# Mutating an antibody Fv against an Ancylostoma zinc finger protein

The target was a zinc finger CHCC-type domain-containing protein from Ancylostoma, possibly just one domain of it.

Target sequence: MHLIAQRPPKDCGNERVVFCDGGHPALGHPRVFINLDKPGVHACGYCGNRFYNSHVTKGDDMKIEHLNC

Starting Fv, numbered sequentially along each chain: VH: QVQLVQSGAEVKKPGSSVKVSCKASGGTFSNQIISWVRQAPGQGLEWMGGIDISDGTTNYAQKFQGRVTITADESTSTAYMELSSLRSEDTAVYYCAREILELPAFEFWGQGTLVTVSS VL: DIVMTQSPDSLAVSLGERATINCKSSQSLLLSNIKKNALAWYQQKPGQPPKLLIYWASTRASGVPDRFSGSGSGTDFTLTISSLQAEDVAVYYCQQSYALPLTFGQGTKVEIK

Modelled complex:
């Protein structure tokens, strides 16, 4: 069982879009763009890093999970 | 090549509703957002809202919240914008436009649909 | 809402001369993760939909002549037409995609002097 998948999601402010590449130049994954317009927490399908827009995602919206493949 | 083809011009009376269609062809539908942008005669561009085709999630500009409904039919690759309680100031050309994740801009636009609201 | 303000409202330029259009946003458009500005430029001719010219503030869209260039960062952006051609007579709009609601500048009309 891998517990690191529960890292806290990153608050991206009101920004609509981020990219994820795993954060390591040698050990990352292909760059993917993640749109944050939908309420909820958005997970990268490669590494499990999670992101949200705190201007559209509030309160119980944090329980909504989207998988970005 | 992506194309967006909209329904034809409409003349409406105040207090009625209009529903404009936007059929997409070419390309894939995954990760697409279809937005609606209007332009009153001689005026600039105004974003009304948009829909994520893959799951039907919508976002609306606050000005139109409660009067606009944006829907999509994935099986026909068609988005719809319905505007209710029409007023004369809603007279405008209504455009659909497509945005994709890697290019947060409207690369493809429909031809526009003139909606005229008059007594 | 992010307010986009263009200047000038209209501009007359001789054929072959440089046209410069400015766009100012009420807050920074620099996406902190991507490190690019979420700013686009469009050209619109009468009776036609807008046409994308520039995205990410400075990247030309496919098929756009290289006389069109975008520059700037943060809150101040510029569209430059290095040598105005007759077919460049149009209204130009900037647009931010940093945050919802998406907003456009009021437009700049470019004419031949």
């Amino acid at each position: 069982m891998h517990l690191i998948a529960q890292r806290p999601p990153k608050d991206c402010g009101n920004e609509r879009v981020v990219f994820c590449d795993g954060g390591h130049p040698a050990l990352g994954h292909p760059r993917v763009f993640i749109n944050l317009d939908k309420p909820g927490v958005h997970a990268c399908g490669y590494c499990g890093n999670r992101f949200y827009n705190s201007h559209v995602t509030k309160g119980d919206d944090m329980k909504i999970e989207h998988l970005n493949c | 090549q992506v194309q967006l083809v909209q329904s034809g011009a409409e003349v409406k009376k105040p207090g009625s509703s209009v529903k404009v269609s936007c059929k997409a062809s070419g390309g894939t539908f995954s990760n697409q957002i279809i937005s609606w942008v209007r332009q009153a005669p001689g005026q600039g561009l105004e974003w009304m809202g948009g829909i994520d085709i893959s799951d039907g999630t919508t976002n609306y500009a606050q000005k139109f919240q409660g009067r606009v409904t944006i829907t999509a039919d994935e099986s026909t690759s068609t988005a719809y914008m319905e505007l209710s309680s029409l007023r004369s100031e809603d007279t405008a050309v209504y455009y659909c436009a497509r945005e994709i994740l890697e290019l947060p801009a409207f690369e493809f636009w429909g031809q526009g649909t003139l909606v005229t609201v008059s007594s | 809402d992010i307010v986009m303000t263009q200047s000038p409202d209209s501009l007359a330029v001789s054929l072959g001369e440089r046209a410069t259009i400015n766009c100012k946003s009420s807050q920074s458009l620099l996406l902190s993760n991507i490190k690019k500005n979420a700013l686009a430029w469009y050209q619109q001719k009468p009776g036609q939909p807008p046409k994308l010219l520039i995205y990410w503030a400075s990247t030309r869209a496919s098929g756009v002549p290289d006389r069109f260039s975008g520059s700037g960062s943060g809150t101040d952006f510029t569209l430059t037409i290095s040598s105005l051609q007759a077919e460049d007579v149009a209204v130009y709009y900037c647009q931010q995609s940093y945050a919802l609601p998406l907003t456009f500048g009021q437009g700049t009309k470019v004419e031949i002097k």

None of these antibodies was made or assayed, so every structure and binding effect below is a computed prediction.

## VH D55W and VH E99Y

The first mutant replaced two acidic residues with aromatics. VH D55 in CDR-H2 formed a salt bridge with the target's K38, and VH E99 in CDR-H3 formed one with the target's R16.

Predicted binding was much weaker, and the starting design remained the baseline. The mutant could not be placed reliably on the target. Lost charge pairing or added bulk could have been responsible, and the effect could not be assigned to either mutation alone.

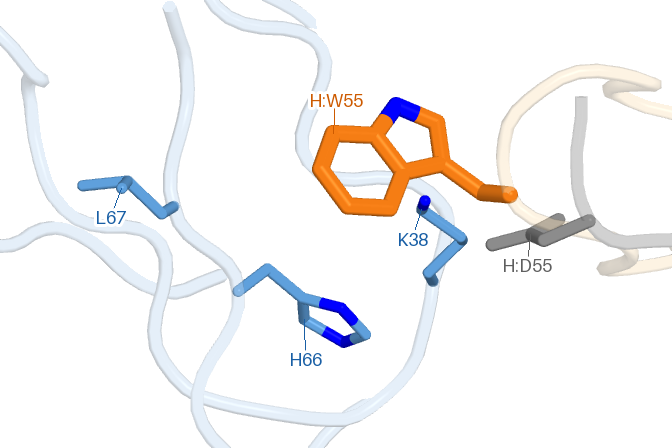
VH D55W laid onto the baseline's pose near the target's K38, H66 and L67, with the old side chain gray, the new one orange and target residues blue. The close-ups each come from a single predicted structure, whose polar contacts are dashed; the discussion ignores those that don't recur across predictions.

## VL Y98A

VL Y98, in CDR-L3, lay against the target's E15 and hydrogen-bonded to it, while its backbone bonded to the backbone of the target's R16.

Trimming it to alanine was predicted to impair binding, so the mutation was dropped. No dependable pose emerged, but alanine has neither a ring nor a hydroxyl to offer E15, which probably mattered.

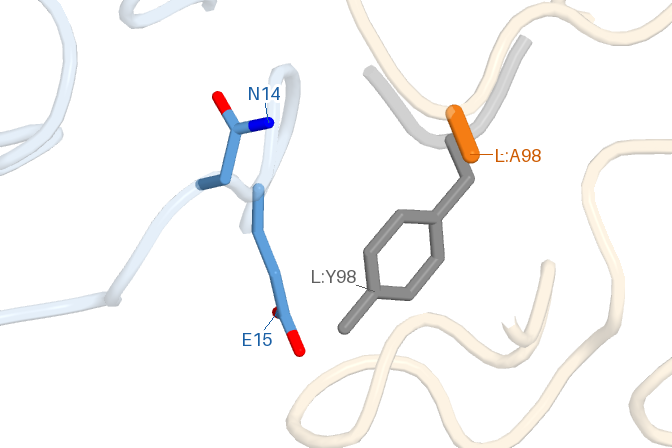
VL Y98A with the target's N14 and E15.

## VL L102W

Further along CDR-L3, VL L102 rested against the target's R16.

Tryptophan here made predicted binding far weaker and was rejected. The mutant's position on the target was uncertain. One plausible explanation is that the large, rigid indole did not fit where leucine had met the arginine.

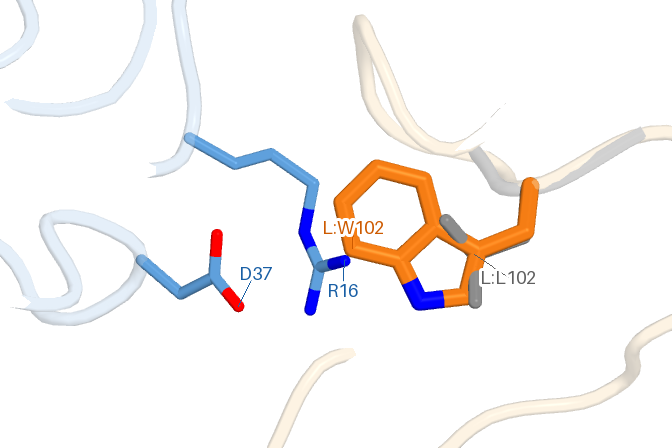
VL L102W laid onto the baseline's pose beside the target's R16 and D37.

## VH L101F

VH L101, in CDR-H3, had no consistent contact with the target.

With phenylalanine in its place, predicted binding was essentially unchanged, and the baseline kept leucine. The ring did reach F33 and N35 on a target strand, but these new contacts brought no evident benefit.

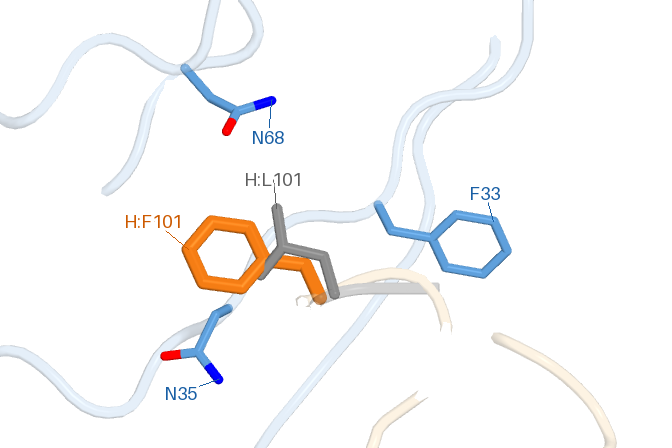
VH L101F with the target's F33, N35 and N68.

## VL L100W

VL L100 in CDR-L3 touched both R16 and D37, two loop residues of the target.

The change to tryptophan was predicted to impair binding severely and was discarded. As with VL L102W, no trustworthy pose was found, hinting that space around R16 was limited.

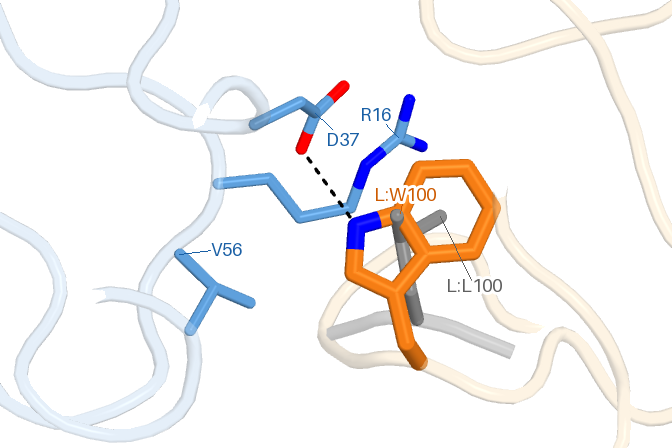
VL L100W with the target's R16, D37 and V56.

## VH L101V and VL L30V

This mutant shortened two leucines to valine. VH L101 lacked a stable target contact, and VL L30 in CDR-L1 only grazed the target's E15.

Predicted binding was stronger, and both mutations entered the baseline. VH V101 nestled against the target's F33, I34 and N35, while VL V30 still just grazed E15. A compact, branched side chain may have suited that strand, although phenylalanine had reached part of it without benefit. Neither valine was tested alone, so the gain belonged to the pair.

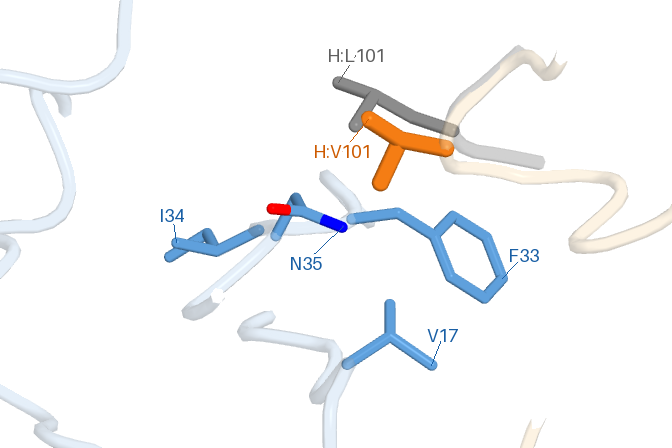
VH L101V with the target's V17, F33, I34 and N35.

## VL Y98Q

Glutamine was next in place of VL Y98, the tyrosine that engaged the target's E15 and the backbone of R16.

The result was weaker predicted binding, and tyrosine stayed. Q98 preserved the backbone bond to R16 but lost both the packing and the hydrogen bond with E15. Polarity alone was apparently no substitute for the tyrosine's shape and reach.

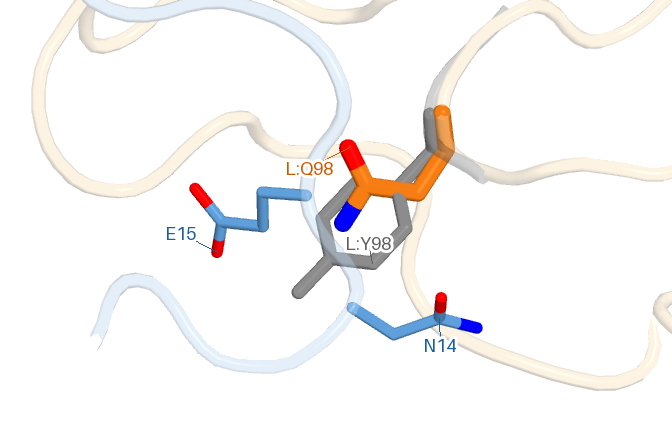
VL Y98Q with the target's N14 and E15.

## VL A99S

VL A99, in CDR-L3, sat against the target's loop residue N14.

Serine made little difference to predicted binding and was not adopted. It touched N14 just as alanine had, suggesting that either small side chain could do the job.

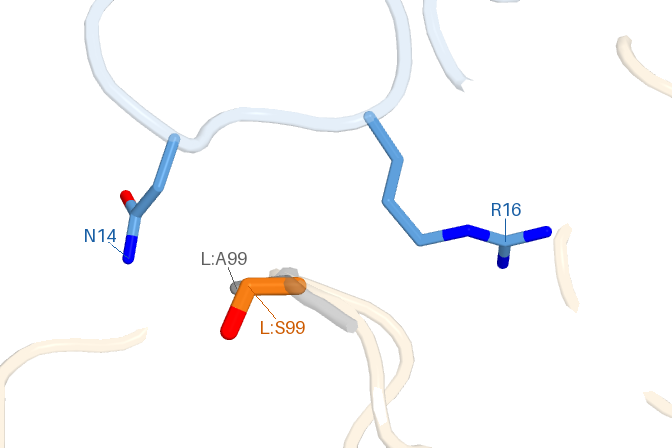
VL A99S with the target's N14 and R16.

## VH T58A

VH T58 lay in CDR-H2, with no lasting contact to the target.

Alanine was predicted to improve binding, and the mutation joined the baseline. A58 did not engage the target either, so the contacts did not explain the gain. An indirect effect on the loop carrying VH D52, D55 and T57 toward the target's K38 was one possibility.

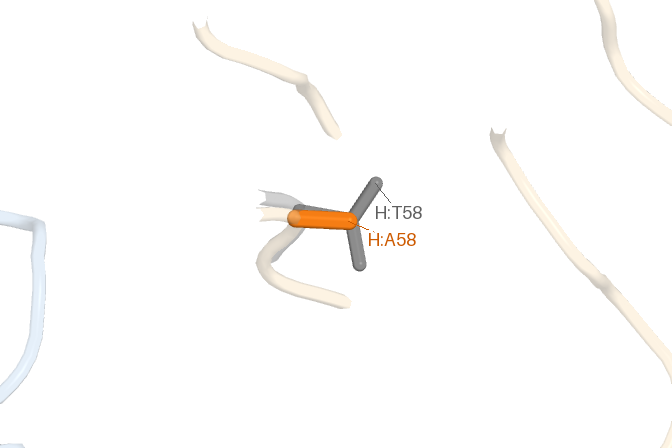
VH T58A, with no target residue close enough to be drawn.

## VL S32D and VL I34L

Both mutations fell in CDR-L1. VL S32 hydrogen-bonded to the target's E15 through its backbone and side chain, and VL I34 covered the target's hydrophobic strand residues V17, V18, F19 and F33.

Together they weakened predicted binding sharply, and neither was kept. D32 retained only the backbone bond, and L34 lost touch with V18. Placing a negative charge beside E15 was probably unfavorable, and leucine's different branching may have fitted the patch less well, but the two effects were not separated.

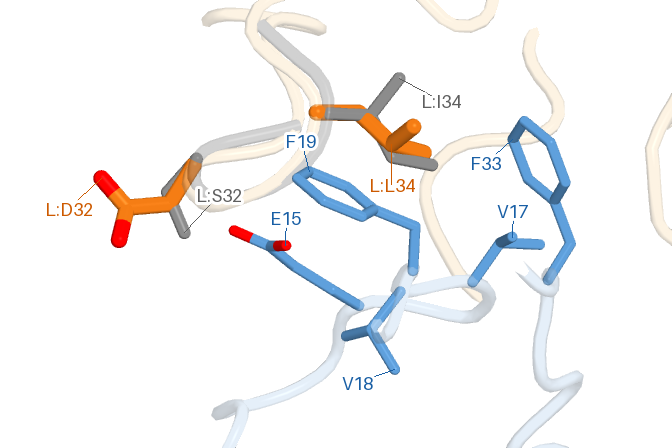
VL I34L and VL S32D with the target's E15, V17, V18, F19 and F33.

## VL L100Y

This mutant put tyrosine at VL L100, where leucine lay against the target's R16 and D37.

Predicted binding was again far weaker, so leucine remained. The mutant had no reliable pose. With tryptophan and tyrosine both faring badly, the site seemed poorly suited to large aromatic rings.

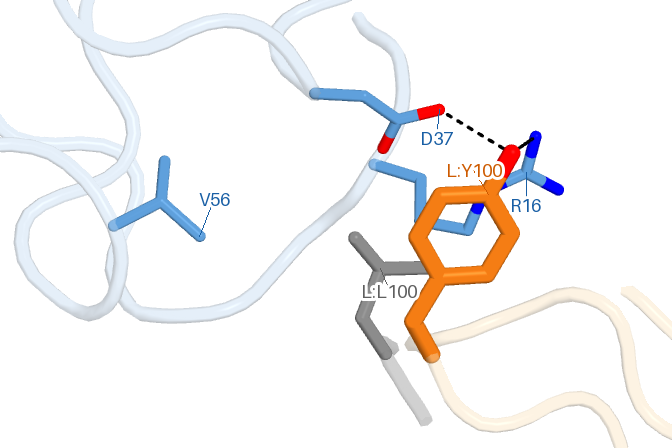
VL L100Y with the target's R16, D37 and V56.

## VH P104N

VH P104, in CDR-H3, only brushed the target's R16.

Asparagine gave stronger predicted binding and became part of the baseline. N104 hydrogen-bonded to R16, which proline's side chain cannot do, and removing proline may also have let the loop adjust.

Some contacts disappeared elsewhere: VH N59's hydrogen bond to the backbone of the target's D37, VH V101's packing with I34, and VL N33's packing with F19. The extra partner for R16 may have outweighed those losses.

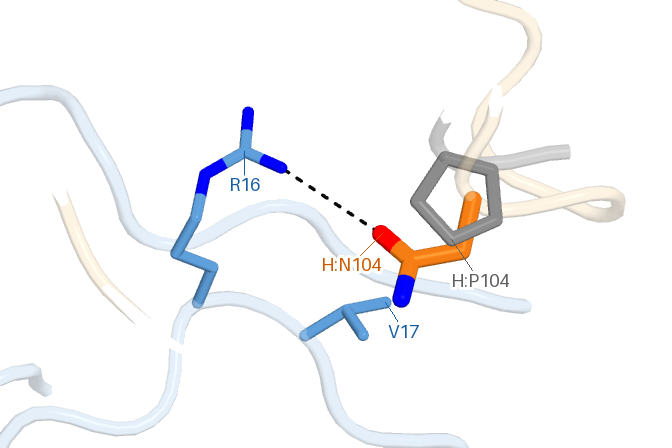
VH P104N with the target's R16 and V17.

## VH N31Q

VH N31, in CDR-H1, made only glancing contact with the target's last residue, C69.

Lengthening it to glutamine left predicted binding about the same, and the baseline was unchanged. Q31 skimmed the target's N35 and N68, while VH N59 packed against the target's D37 and regained the bond to its backbone. Position 31 seemed too peripheral to matter much.

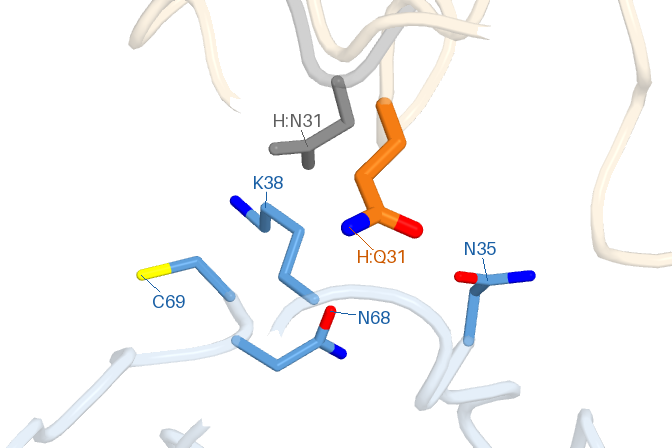
VH N31Q with the target's N35, K38, N68 and C69.

## VH D55Y

Here VH D55, a salt-bridge partner of the target's K38, was changed on its own to tyrosine.

There was no appreciable shift in predicted binding, so aspartate was retained. Y55 lay against the target's K38 and H66, and VH T57 lost its contact with K38. The ring's packing may have made up for the missing charge, with VH D52 still available to pair with the lysine. This cast some suspicion on VH E99Y in the first mutant, although tryptophan at 55 was never tested alone.

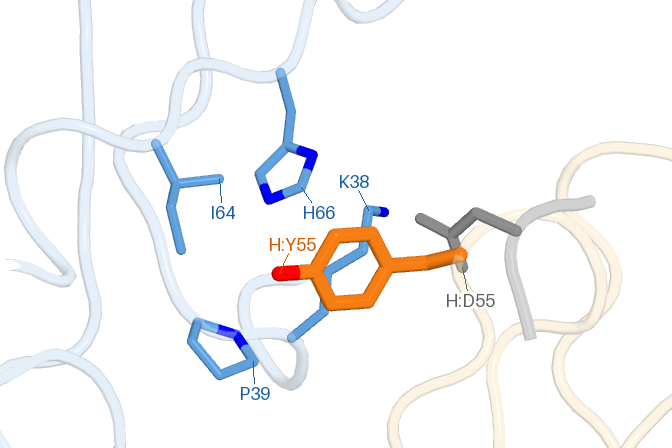
VH D55Y with the target's K38, P39, I64 and H66.

## VL Y98N

VL Y98, with its bonds to the target's E15 and R16, was now replaced by asparagine.

This was predicted to impair binding greatly and was not carried forward. N98 made only faint contact with the target's N14 and R16, losing even the backbone bond that glutamine had kept. VL A99 came away from N14, and VL S97 switched to bonding R16 through its backbone. Taken with alanine and glutamine, the result suggested that tyrosine's hold on E15 helped seat CDR-L3.

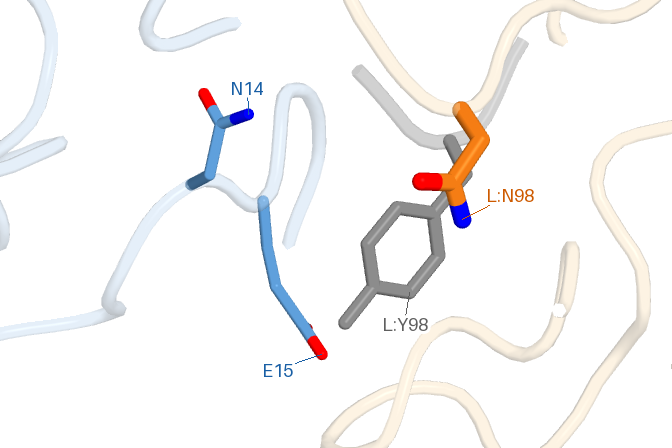
VL Y98N with the target's N14 and E15.

## VH N31V

Valine was tried at VH N31, which had just skirted the target's C69.

Predicted binding held roughly level, and asparagine stayed. V31 had no persistent target contact, though VH N59 again bonded to the backbone of the target's D37. Neither mutation at 31 had gained anything from that bond, so it was probably a minor contributor.

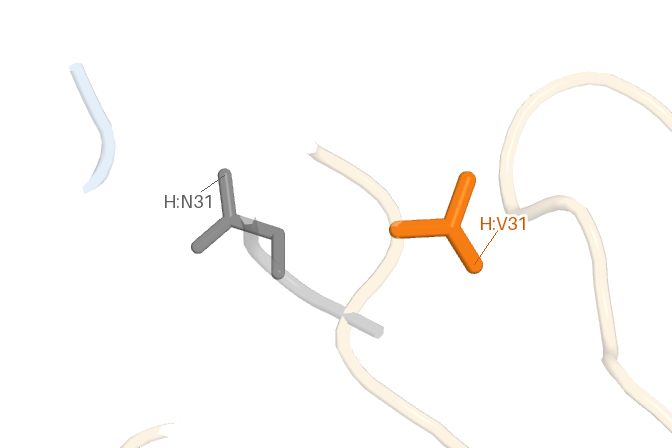
VH N31V, with the old binder laid onto the new pose and no target residue close enough to be drawn.

## VH E99Q and VL S32H

VH E99 formed a salt bridge with the target's R16 but also sat near the like-charged D37. VL S32 hydrogen-bonded to the target's E15 through its side chain and backbone.

The double mutant had much weaker predicted binding and was set aside. Q99 reduced the salt bridge to a neutral hydrogen bond, H32 kept both kinds of bond to E15, and VL S97 gained a backbone bond to R16. Losing the charge pair may have cost more than relieving the repulsion from D37 saved, but histidine's bulk could also have contributed.

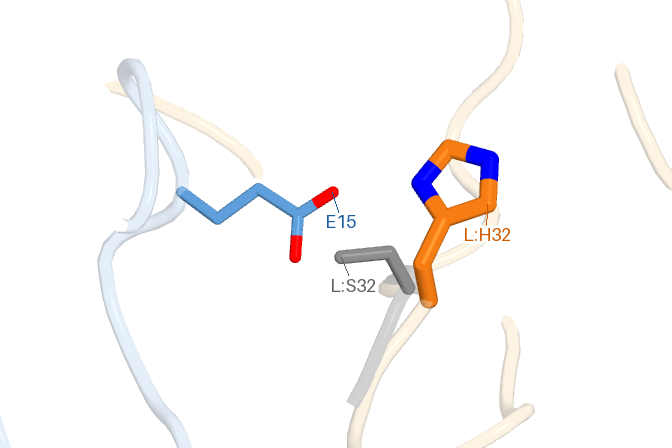
VL S32H with the target's E15.

## The final design

The best design carried VH T58A, VH L101V, VH P104N and VL L30V. Its predicted binding was much stronger than that of the starting Fv, and its interface was modelled with confidence.

Final sequences: VH: QVQLVQSGAEVKKPGSSVKVSCKASGGTFSNQIISWVRQAPGQGLEWMGGIDISDGTANYAQKFQGRVTITADESTSTAYMELSSLRSEDTAVYYCAREIVELNAFEFWGQGTLVTVSS VL: DIVMTQSPDSLAVSLGERATINCKSSQSLVLSNIKKNALAWYQQKPGQPPKLLIYWASTRASGVPDRFSGSGSGTDFTLTISSLQAEDVAVYYCQQSYALPLTFGQGTKVEIK

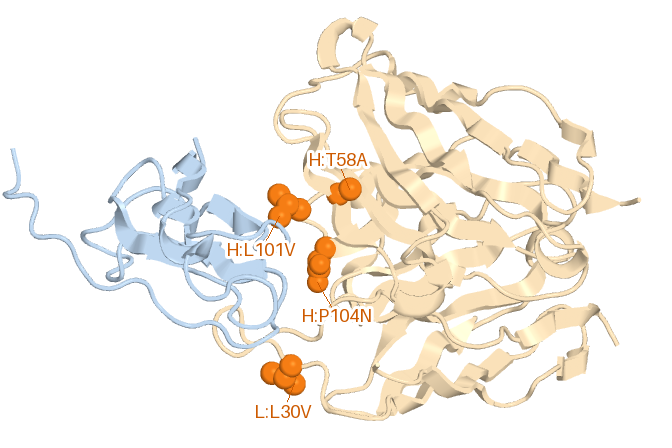
The final complex, with the target pale blue, the binder pale orange and the side chains that differ from the start as orange spheres.

## What this target wants from a binder

The predictions favored surrounding the target's R16 with complementary side chains: an acid at VH 99, hydrogen-bonding partners at VH N104 and VL S97, and leucines at VL 100 and 102. Aromatic replacements for those leucines were strongly disfavored. The case for the acid was less direct, since VH E99 was only changed in double mutants.

At the target's E15, the predictions favored tyrosine at VL 98 over every smaller residue tried. Serine at VL 32 also looked worth keeping, and a negative charge there worth avoiding, though this too rested on double mutants.

The target's strands were met by branched hydrophobic residues, with VL I34 on V17, V18, F19 and F33, and VH V101 on F33 and N35. Neither one's contribution was isolated. The target's K38 paired with VH D52 and D55, but tyrosine served about as well at 55. VH 31 and VL 99 tolerated the changes tried, and alanine was favored at VH 58 despite making no steady contact.

Overall, the predictions favored compact side chains, matched charges and hydrogen bonds around R16 and E15, while added aromatic bulk never improved predicted binding.